# A minibinder on the helical face of a bacterial nucleotidyltransferase

The binder covered a mostly helical surface of a bacterial nucleotidyltransferase, where small and nonpolar side chains lay among charged ones. The starting design had 63 residues, with two helices facing the target and an acidic tail.

Target sequence: MVMKKVNQDIRWKQRFSNFKKALKQLEEAIELSHQRDLSPLEKQGVIKAFEYTYELSWNLIRDYLIYQGLYEIRGSRDALKLGFKYGLIEDAEVWLQMISARNLSSHTYNEETAEEILKKILQNFYFEFKKLLQKFEELAEKERV

Starting binder: HMTKKEKRQARKGLALVLWAPAYDWAKEQGMDIDEMFVFLEKVNKELARILGLDEEEEEEEEE

Structure prediction before any mutation:
Amino acid sequence: MVMKKVNQDIRWKQRFSNFKKALKQLEEAIELSHQRDLSPLEKQGVIKAFEYTYELSWNLIRDYLIYQGLYEIRGSRDALKLGFKYGLIEDAEVWLQMISARNLSSHTYNEETAEEILKKILQNFYFEFKKLLQKFEELAEKERV
Amino acid sequence: HMTKKEKRQARKGLALVLWAPAYDWAKEQGMDIDEMFVFLEKVNKELARILGLDEEEEEEEEE
């Protein structure tokens, strides 16, 4: 039965479409880093691409949970906690590290901090985004039925 | 004396460098995340045209 949540149904699917585009851009940036050393400005670009992808990911989770009837989801930490509770993400510790990395990248920035964040993006965060992609591809397929 | 591969990598690097300040500008204009993504994609296409990095020119579609 189709519920009369027109904007909510469209919202998480639109968010998912944009998340896929952002993740593809992050993938290309990571691939560049594997081909050669990045300049300091290029490293800032990778970190910014992570920030966009992260913002879209927790909003995707939030929009989907609202679609499922949950309300009053306040900010990224709340969305991720509920996302873990409802099986949308499996490694809560890595996602919590993303919160810390996002906050650090916004407030204080130096080359040592940038390298630490870049390492986590390459080794942990990117993999978690790929898992989220798989999860929401499955959810999008079920919704069509 | 850059190879074709090195030029391609340089273009990807430049796009990465230019994307970040465009994002920050759009965020300061109060765009929500979905608006920012669409806006930045259009900015990226405009930059490619201005710089001559995209030899294939696609007509801008009216919304």

All structures and outcomes here came from computational prediction and scoring of the interface, not from measurement. Each design was made from the best design so far and compared with it.

## Helix 2 and the ends of the binder

The first design changed F to S at position 37, in helix 2, where the ring had rested against target N18 and A22. It was a far better predicted binder and became the best design so far. The serine formed hydrogen bonds with target N18 and Y52, suggesting that this spot suited a small polar group better than a bulky ring.

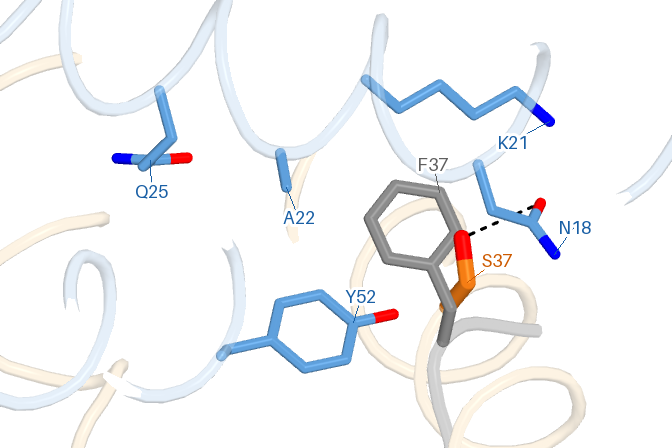
F to S at position 37 beside target N18, K21, A22, Q25 and Y52, with the old side chain gray, the new one orange and target residues blue. Throughout, dashed lines are the polar contacts of just the one model drawn; the text goes by what most predictions agree on, which may be fewer bonds.

Next came E to Q at position 6, in helix 1, and E to P at position 56, in the tail. Neither glutamate had kept in touch with the target. The pair was predicted to boost binding and was carried forward. The new residues made no lasting contact either, although binder V17, Y23 and D24 gained packing with target E42, E51 and K48, respectively. Any benefit was probably indirect and could not be assigned to one edit.

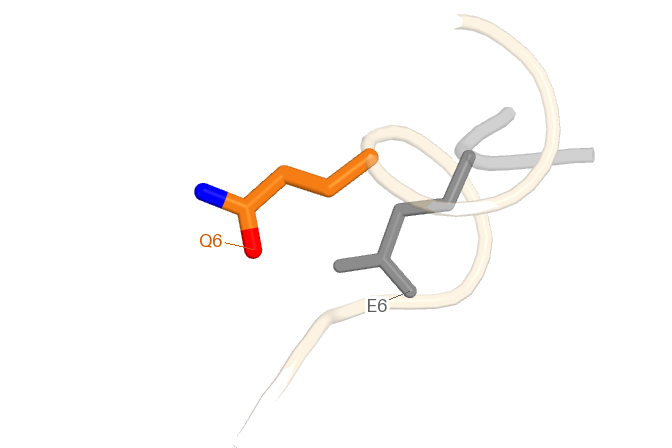
E to Q at position 6, with no target residue near enough to draw.

Binder M36, in helix 2, lay against target Y52. Changing M to Q at position 36 left the score about level, and methionine stayed. The glutamine only grazed Y52, so close packing from this position appeared dispensable.

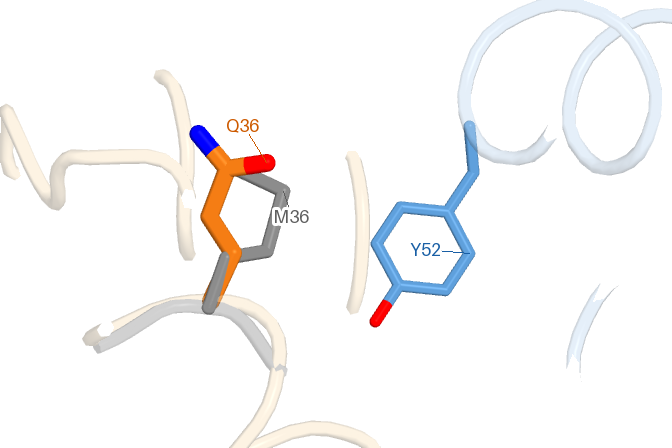
M to Q at position 36, with target Y52.

Further along helix 2, L to Y at position 40 was paired with E to D at position 41. The leucine had leaned on target Y52, and the glutamate had formed a salt bridge with target K21. This design was far inferior by the score and was dropped. The tyrosine merely brushed target Q25, and the shorter aspartate hardly reached K21. Either the larger ring or the shorter acid could have been a poor fit.

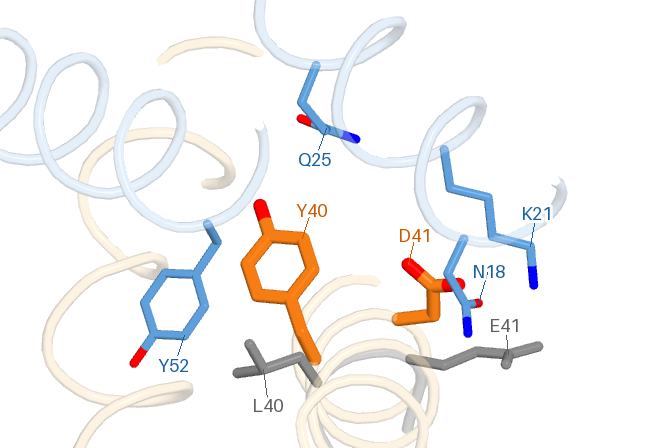
L to Y at position 40 and E to D at position 41, with target N18, K21, Q25 and Y52.

## Helix 1 and the surface around target K48 and Y52

One design combined L to M at position 16, Y to E at position 23 and E to L at position 41. In helix 1, binder L16 had sat against target A29, E42 and G45, and Y23 against target K48, E51 and Y52, while E41 paired with target K21. The result was a far poorer predicted binder and was not kept. Methionine extended its reach to target Q25, V46 and A49, but the new glutamate scarcely met K48 or Y52, and leucine touched K21 without a salt bridge. Binder K27 also lost its salt bridge with target E51. Replacing a ring with an acid near E51 was one plausible cost.

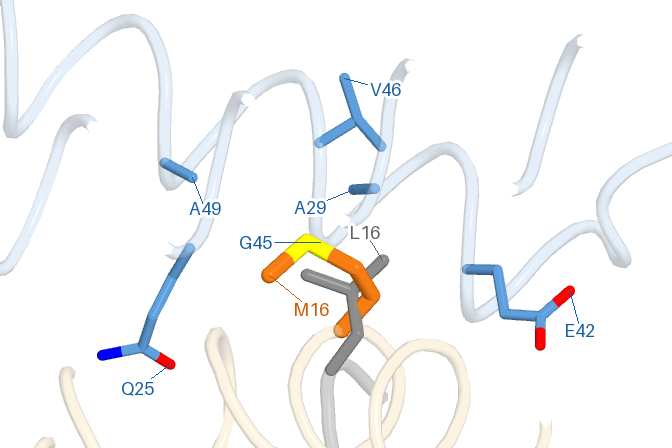
L to M at position 16, with target Q25, A29, E42, G45, V46 and A49.

Another made the edits W to F at position 19, I to D at position 33 and S to F at position 37. Binder W19, in helix 1, had nestled among target Q25, K48, A49 and Y52. In helix 2, I33 had touched target Y52 and L56, and S37 had hydrogen-bonded to Y52. The combination was predicted to diminish binding greatly and was set aside. F19 kept the tryptophan's partners, whereas D33 left L56 and hydrogen-bonded to Y52. F37 replaced the serine's hydrogen bond with packing. Undoing the earlier serine edit probably contributed, though the other edits could have too.

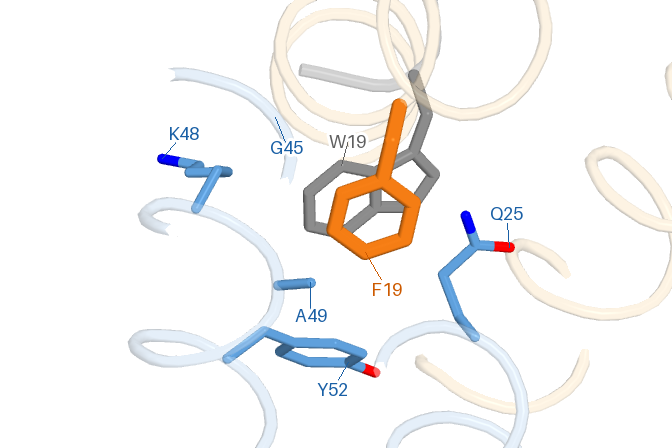
W to F at position 19, with target Q25, G45, K48, A49 and Y52.

The edits Y to P at position 23 and D to E at position 24 replaced the tyrosine covering target K48, E51 and Y52 and the aspartate salt-bridged to K48. By the score, the design was far inferior, and it was discarded. Proline touched only K48, and the glutamate found no stable partner. Besides giving up the ring, proline lacks a backbone NH and may have strained helix 1.

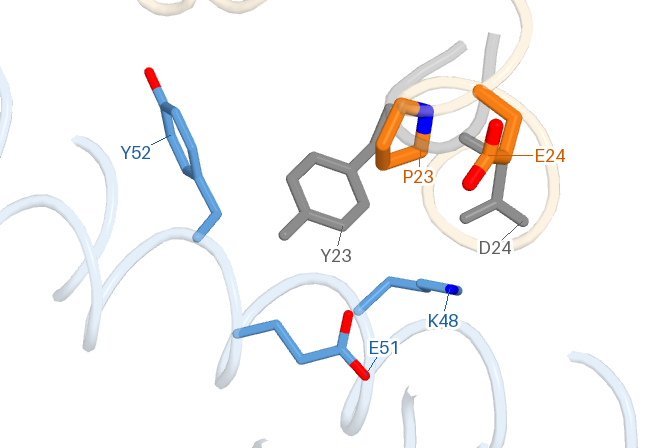
Y to P at position 23 and D to E at position 24, with target K48, E51 and Y52.

## Binder positions 36 and 16

On its own, M to R at position 36 replaced the methionine beside target Y52. It was predicted to diminish binding sharply and was not adopted. The arginine formed a salt bridge with target E55, while binder V17, Y23 and D24 lost packing contacts. Since glutamine had been tolerated with little Y52 contact, arginine's charge or length was the likelier problem, perhaps shifting how helix 1 sat.

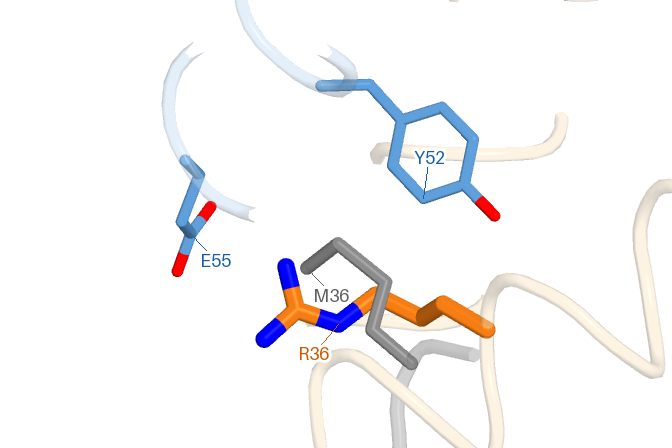
M to R at position 36, with target Y52 and E55.

The single edit L to Q at position 16 replaced the leucine lying over target A29, E42 and G45. It gave a poorer predicted binder, so leucine remained. Glutamine kept A29 and hydrogen-bonded to the backbone of target Q25, but no longer lay against E42 or G45. Its flexible polar side chain may have filled this shallow patch less well.

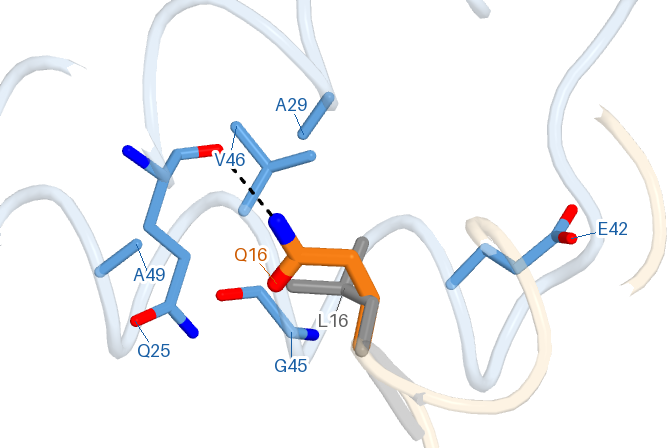
L to Q at position 16, with target Q25, A29, E42, G45, V46 and A49.

The same leucine was changed again in a design with L to H at position 16 and E to R at position 41, the glutamate paired with target K21. Predicted binding was essentially unchanged, and the best design so far stood. Histidine rested on target Q25 and A29, and arginine put a positive charge near K21. The contacts did not explain this tolerance, but neither the leucine nor the salt bridge was indispensable in this combination.

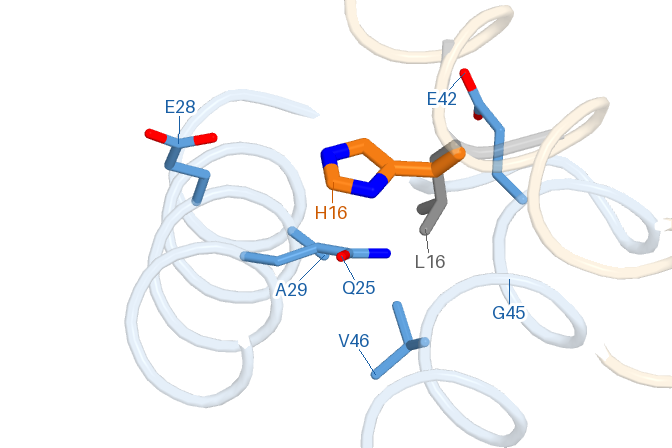
L to H at position 16, with target Q25, E28, A29, E42, G45 and V46.

## The center and edges of the interface

The next design carried W to N at position 19, S to L at position 37 and E to T at position 41. The tryptophan had contacted target Q25, K48, A49 and Y52, the serine N18 and Y52, and the glutamate K21. It was a far poorer predicted binder and went no further. The binder was modelled in a different pose, with N19 against target F84 and K85, L37 against K81, F84 and A92, and T41 by E90, D91 and A92. Together the edits had apparently removed too much of what held it on the original surface.

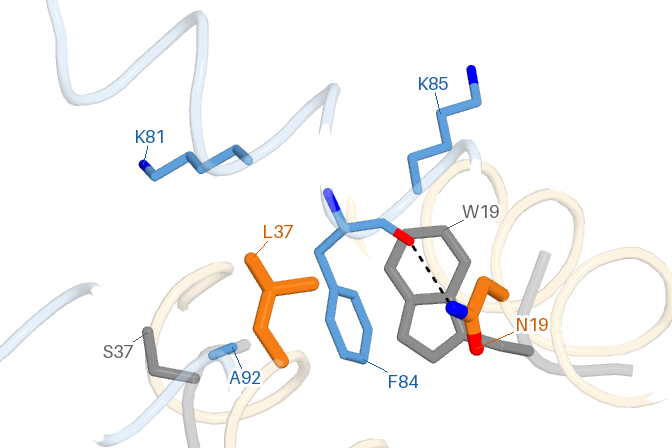
W to N at position 19 and S to L at position 37, with target K81, F84, K85 and A92 and the old binder laid onto the new pose.

Along helix 1, A to Q at position 10 was joined by L to Y at position 16 and D to Y at position 24. The alanine had skimmed target R36, the leucine had covered A29, E42 and G45, and the aspartate had paired with K48. The design was inferior by the score and was dropped. Q10 still only skimmed R36. Y16 hydrogen-bonded to the backbone of target Q25 and A29 but left E42 and G45, and Y24 just grazed target Y109. The lost K48 salt bridge was one possible cause.

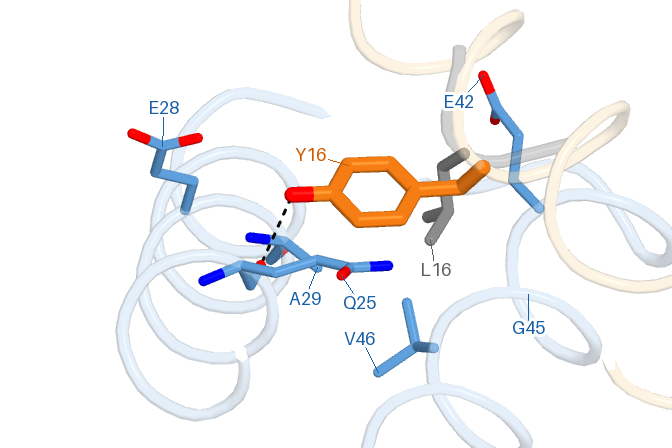
L to Y at position 16, with target Q25, E28, A29, E42, G45 and V46.

In the tail, E to D at position 62 altered a residue with no lasting target contact. It made no real difference to predicted binding and was not retained. The aspartate also stayed unengaged, and it preserved the charge, which probably explained the result.

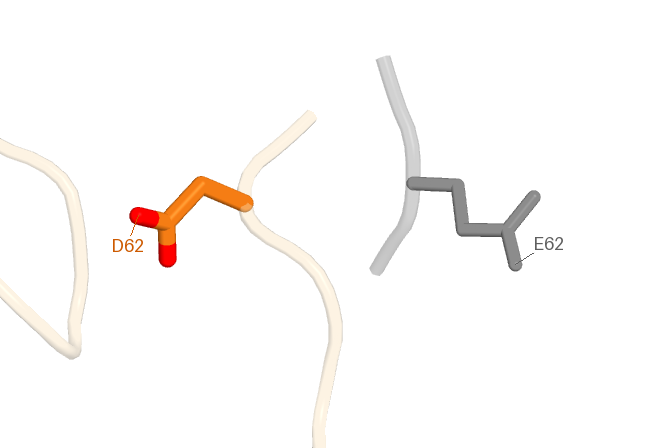
E to D at position 62, with the old binder laid onto the new pose and no target residue near enough to draw.

## Contacts around target Y52, K21 and R36

The edits W to T at position 19 and I to F at position 33 changed the tryptophan among target Q25, K48, A49 and Y52 and the isoleucine against Y52 and L56. A large drop in binding was predicted, and neither was kept. Threonine made no sustained contact, and phenylalanine lay against target E55 and N59 instead. Both positions had thus let go of Y52, a likely source of the loss.

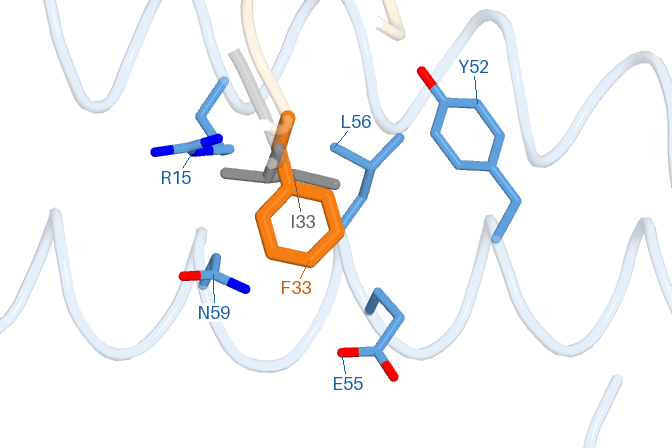
I to F at position 33, with target R15, Y52, E55, L56 and N59.

Another design brought together Y to F at position 23, L to I at position 40 and E to K at position 41. The tyrosine had touched target K48, E51 and Y52, the leucine Y52, and the glutamate K21. It was far inferior by the score and was discarded. The complex could not be modelled with confidence, so no contacts could explain the result. Charge reversal alone was a doubtful explanation, since arginine at position 41 had been tolerated alongside histidine at 16.

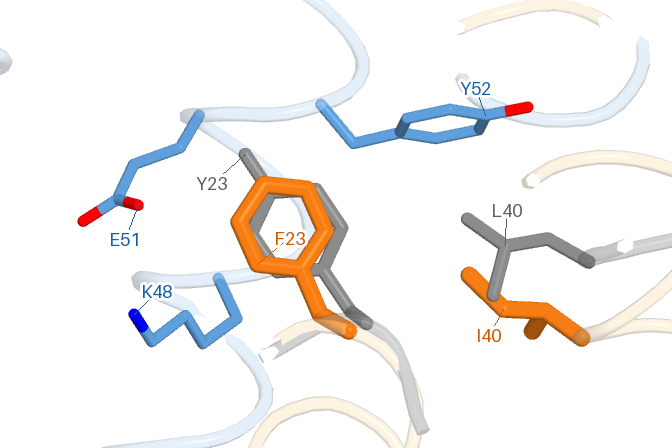
Y to F at position 23 and L to I at position 40, with target K48, E51 and Y52.

M to Q at position 36 was then paired with E to Q at position 41, replacing the methionine by target Y52 and the glutamate bridged to K21. This was a much poorer predicted binder and was set aside. Q36 again grazed Y52, Q41 hydrogen-bonded to K21, and binder V17, Y23 and D24 lost packing. Because Q36 alone had been neutral, Q41 or the combination was implicated, although the earlier arginine design argued against a simple need for negative charge.

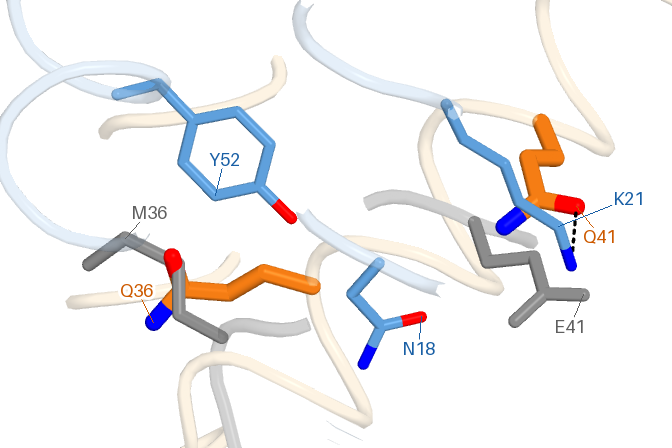
M to Q at position 36 and E to Q at position 41, with target N18, K21 and Y52.

A further design made the edits A to E at position 10, P to A at position 21 and E to T at position 46. The alanine had only skimmed target R36, while the proline in helix 1 and the glutamate in helix 2 had no regular target partner. It was a better predicted binder, and all three edits were kept. E10 formed a salt bridge with R36, A21 and T46 remained unengaged, and binder Y23 gained a hydrogen bond to target E51. The new charge pair may have helped, as may removing proline from a helix, but neither was tested alone.

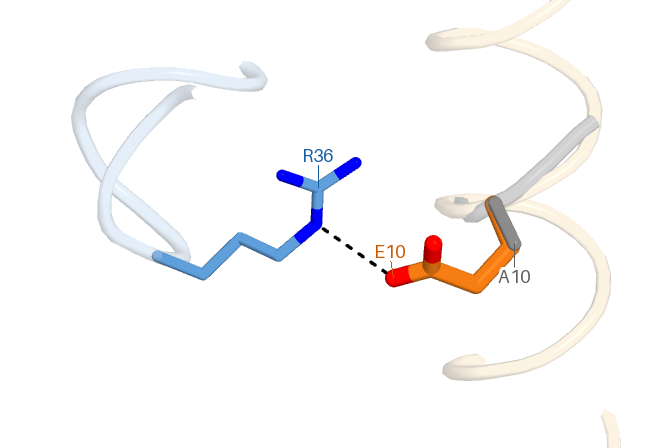
A to E at position 10, with target R36.

## What the target wants from a binder

That design was the best overall, a far better predicted binder than the start, with a confidently modelled interface. It carried Q6, E10, A21, S37, T46 and P56.

Final binder: HMTKKQKRQERKGLALVLWAAAYDWAKEQGMDIDEMSVFLEKVNKTLARILGLDEPEEEEEEE

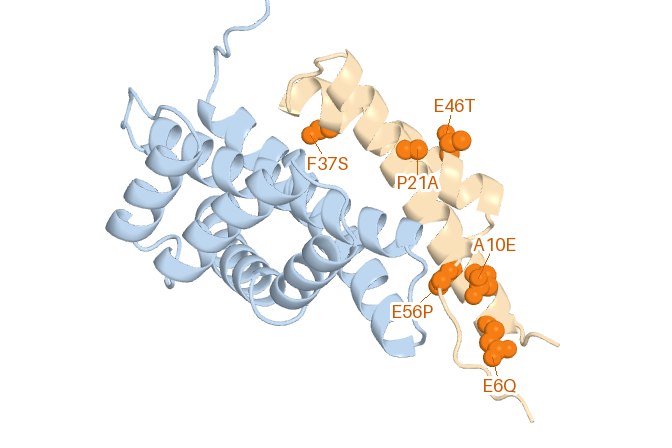
The whole final complex, with the target pale blue, the binder pale orange and side chains that differ from the start as orange spheres.

The predictions favored a binder that surrounded target Y52. Binder W19 and Y23 supplied aromatic rings across target K48 and Y52, I33 and L40 supplied aliphatic packing, and S37 supplied a small hydrogen-bonding group. The serine had the clearest support, since the other four were only changed alongside further edits. At position 16, leucine over target A29, E42 and G45 was favored over glutamine, though histidine was tolerated in one combination.

Around this center, the favored design matched charges: binder E10 with target R36, D24 with K48, K27 with E51, D34 with R11 and R15, and E41 with K21. Glutamate was the safest choice at position 41, without being strictly required.

The predictions argued against phenylalanine at position 37 and arginine at 36 and, less directly, against removing the rings at 19 and 23. New salt bridges or hydrogen bonds were not enough when packing was lost elsewhere.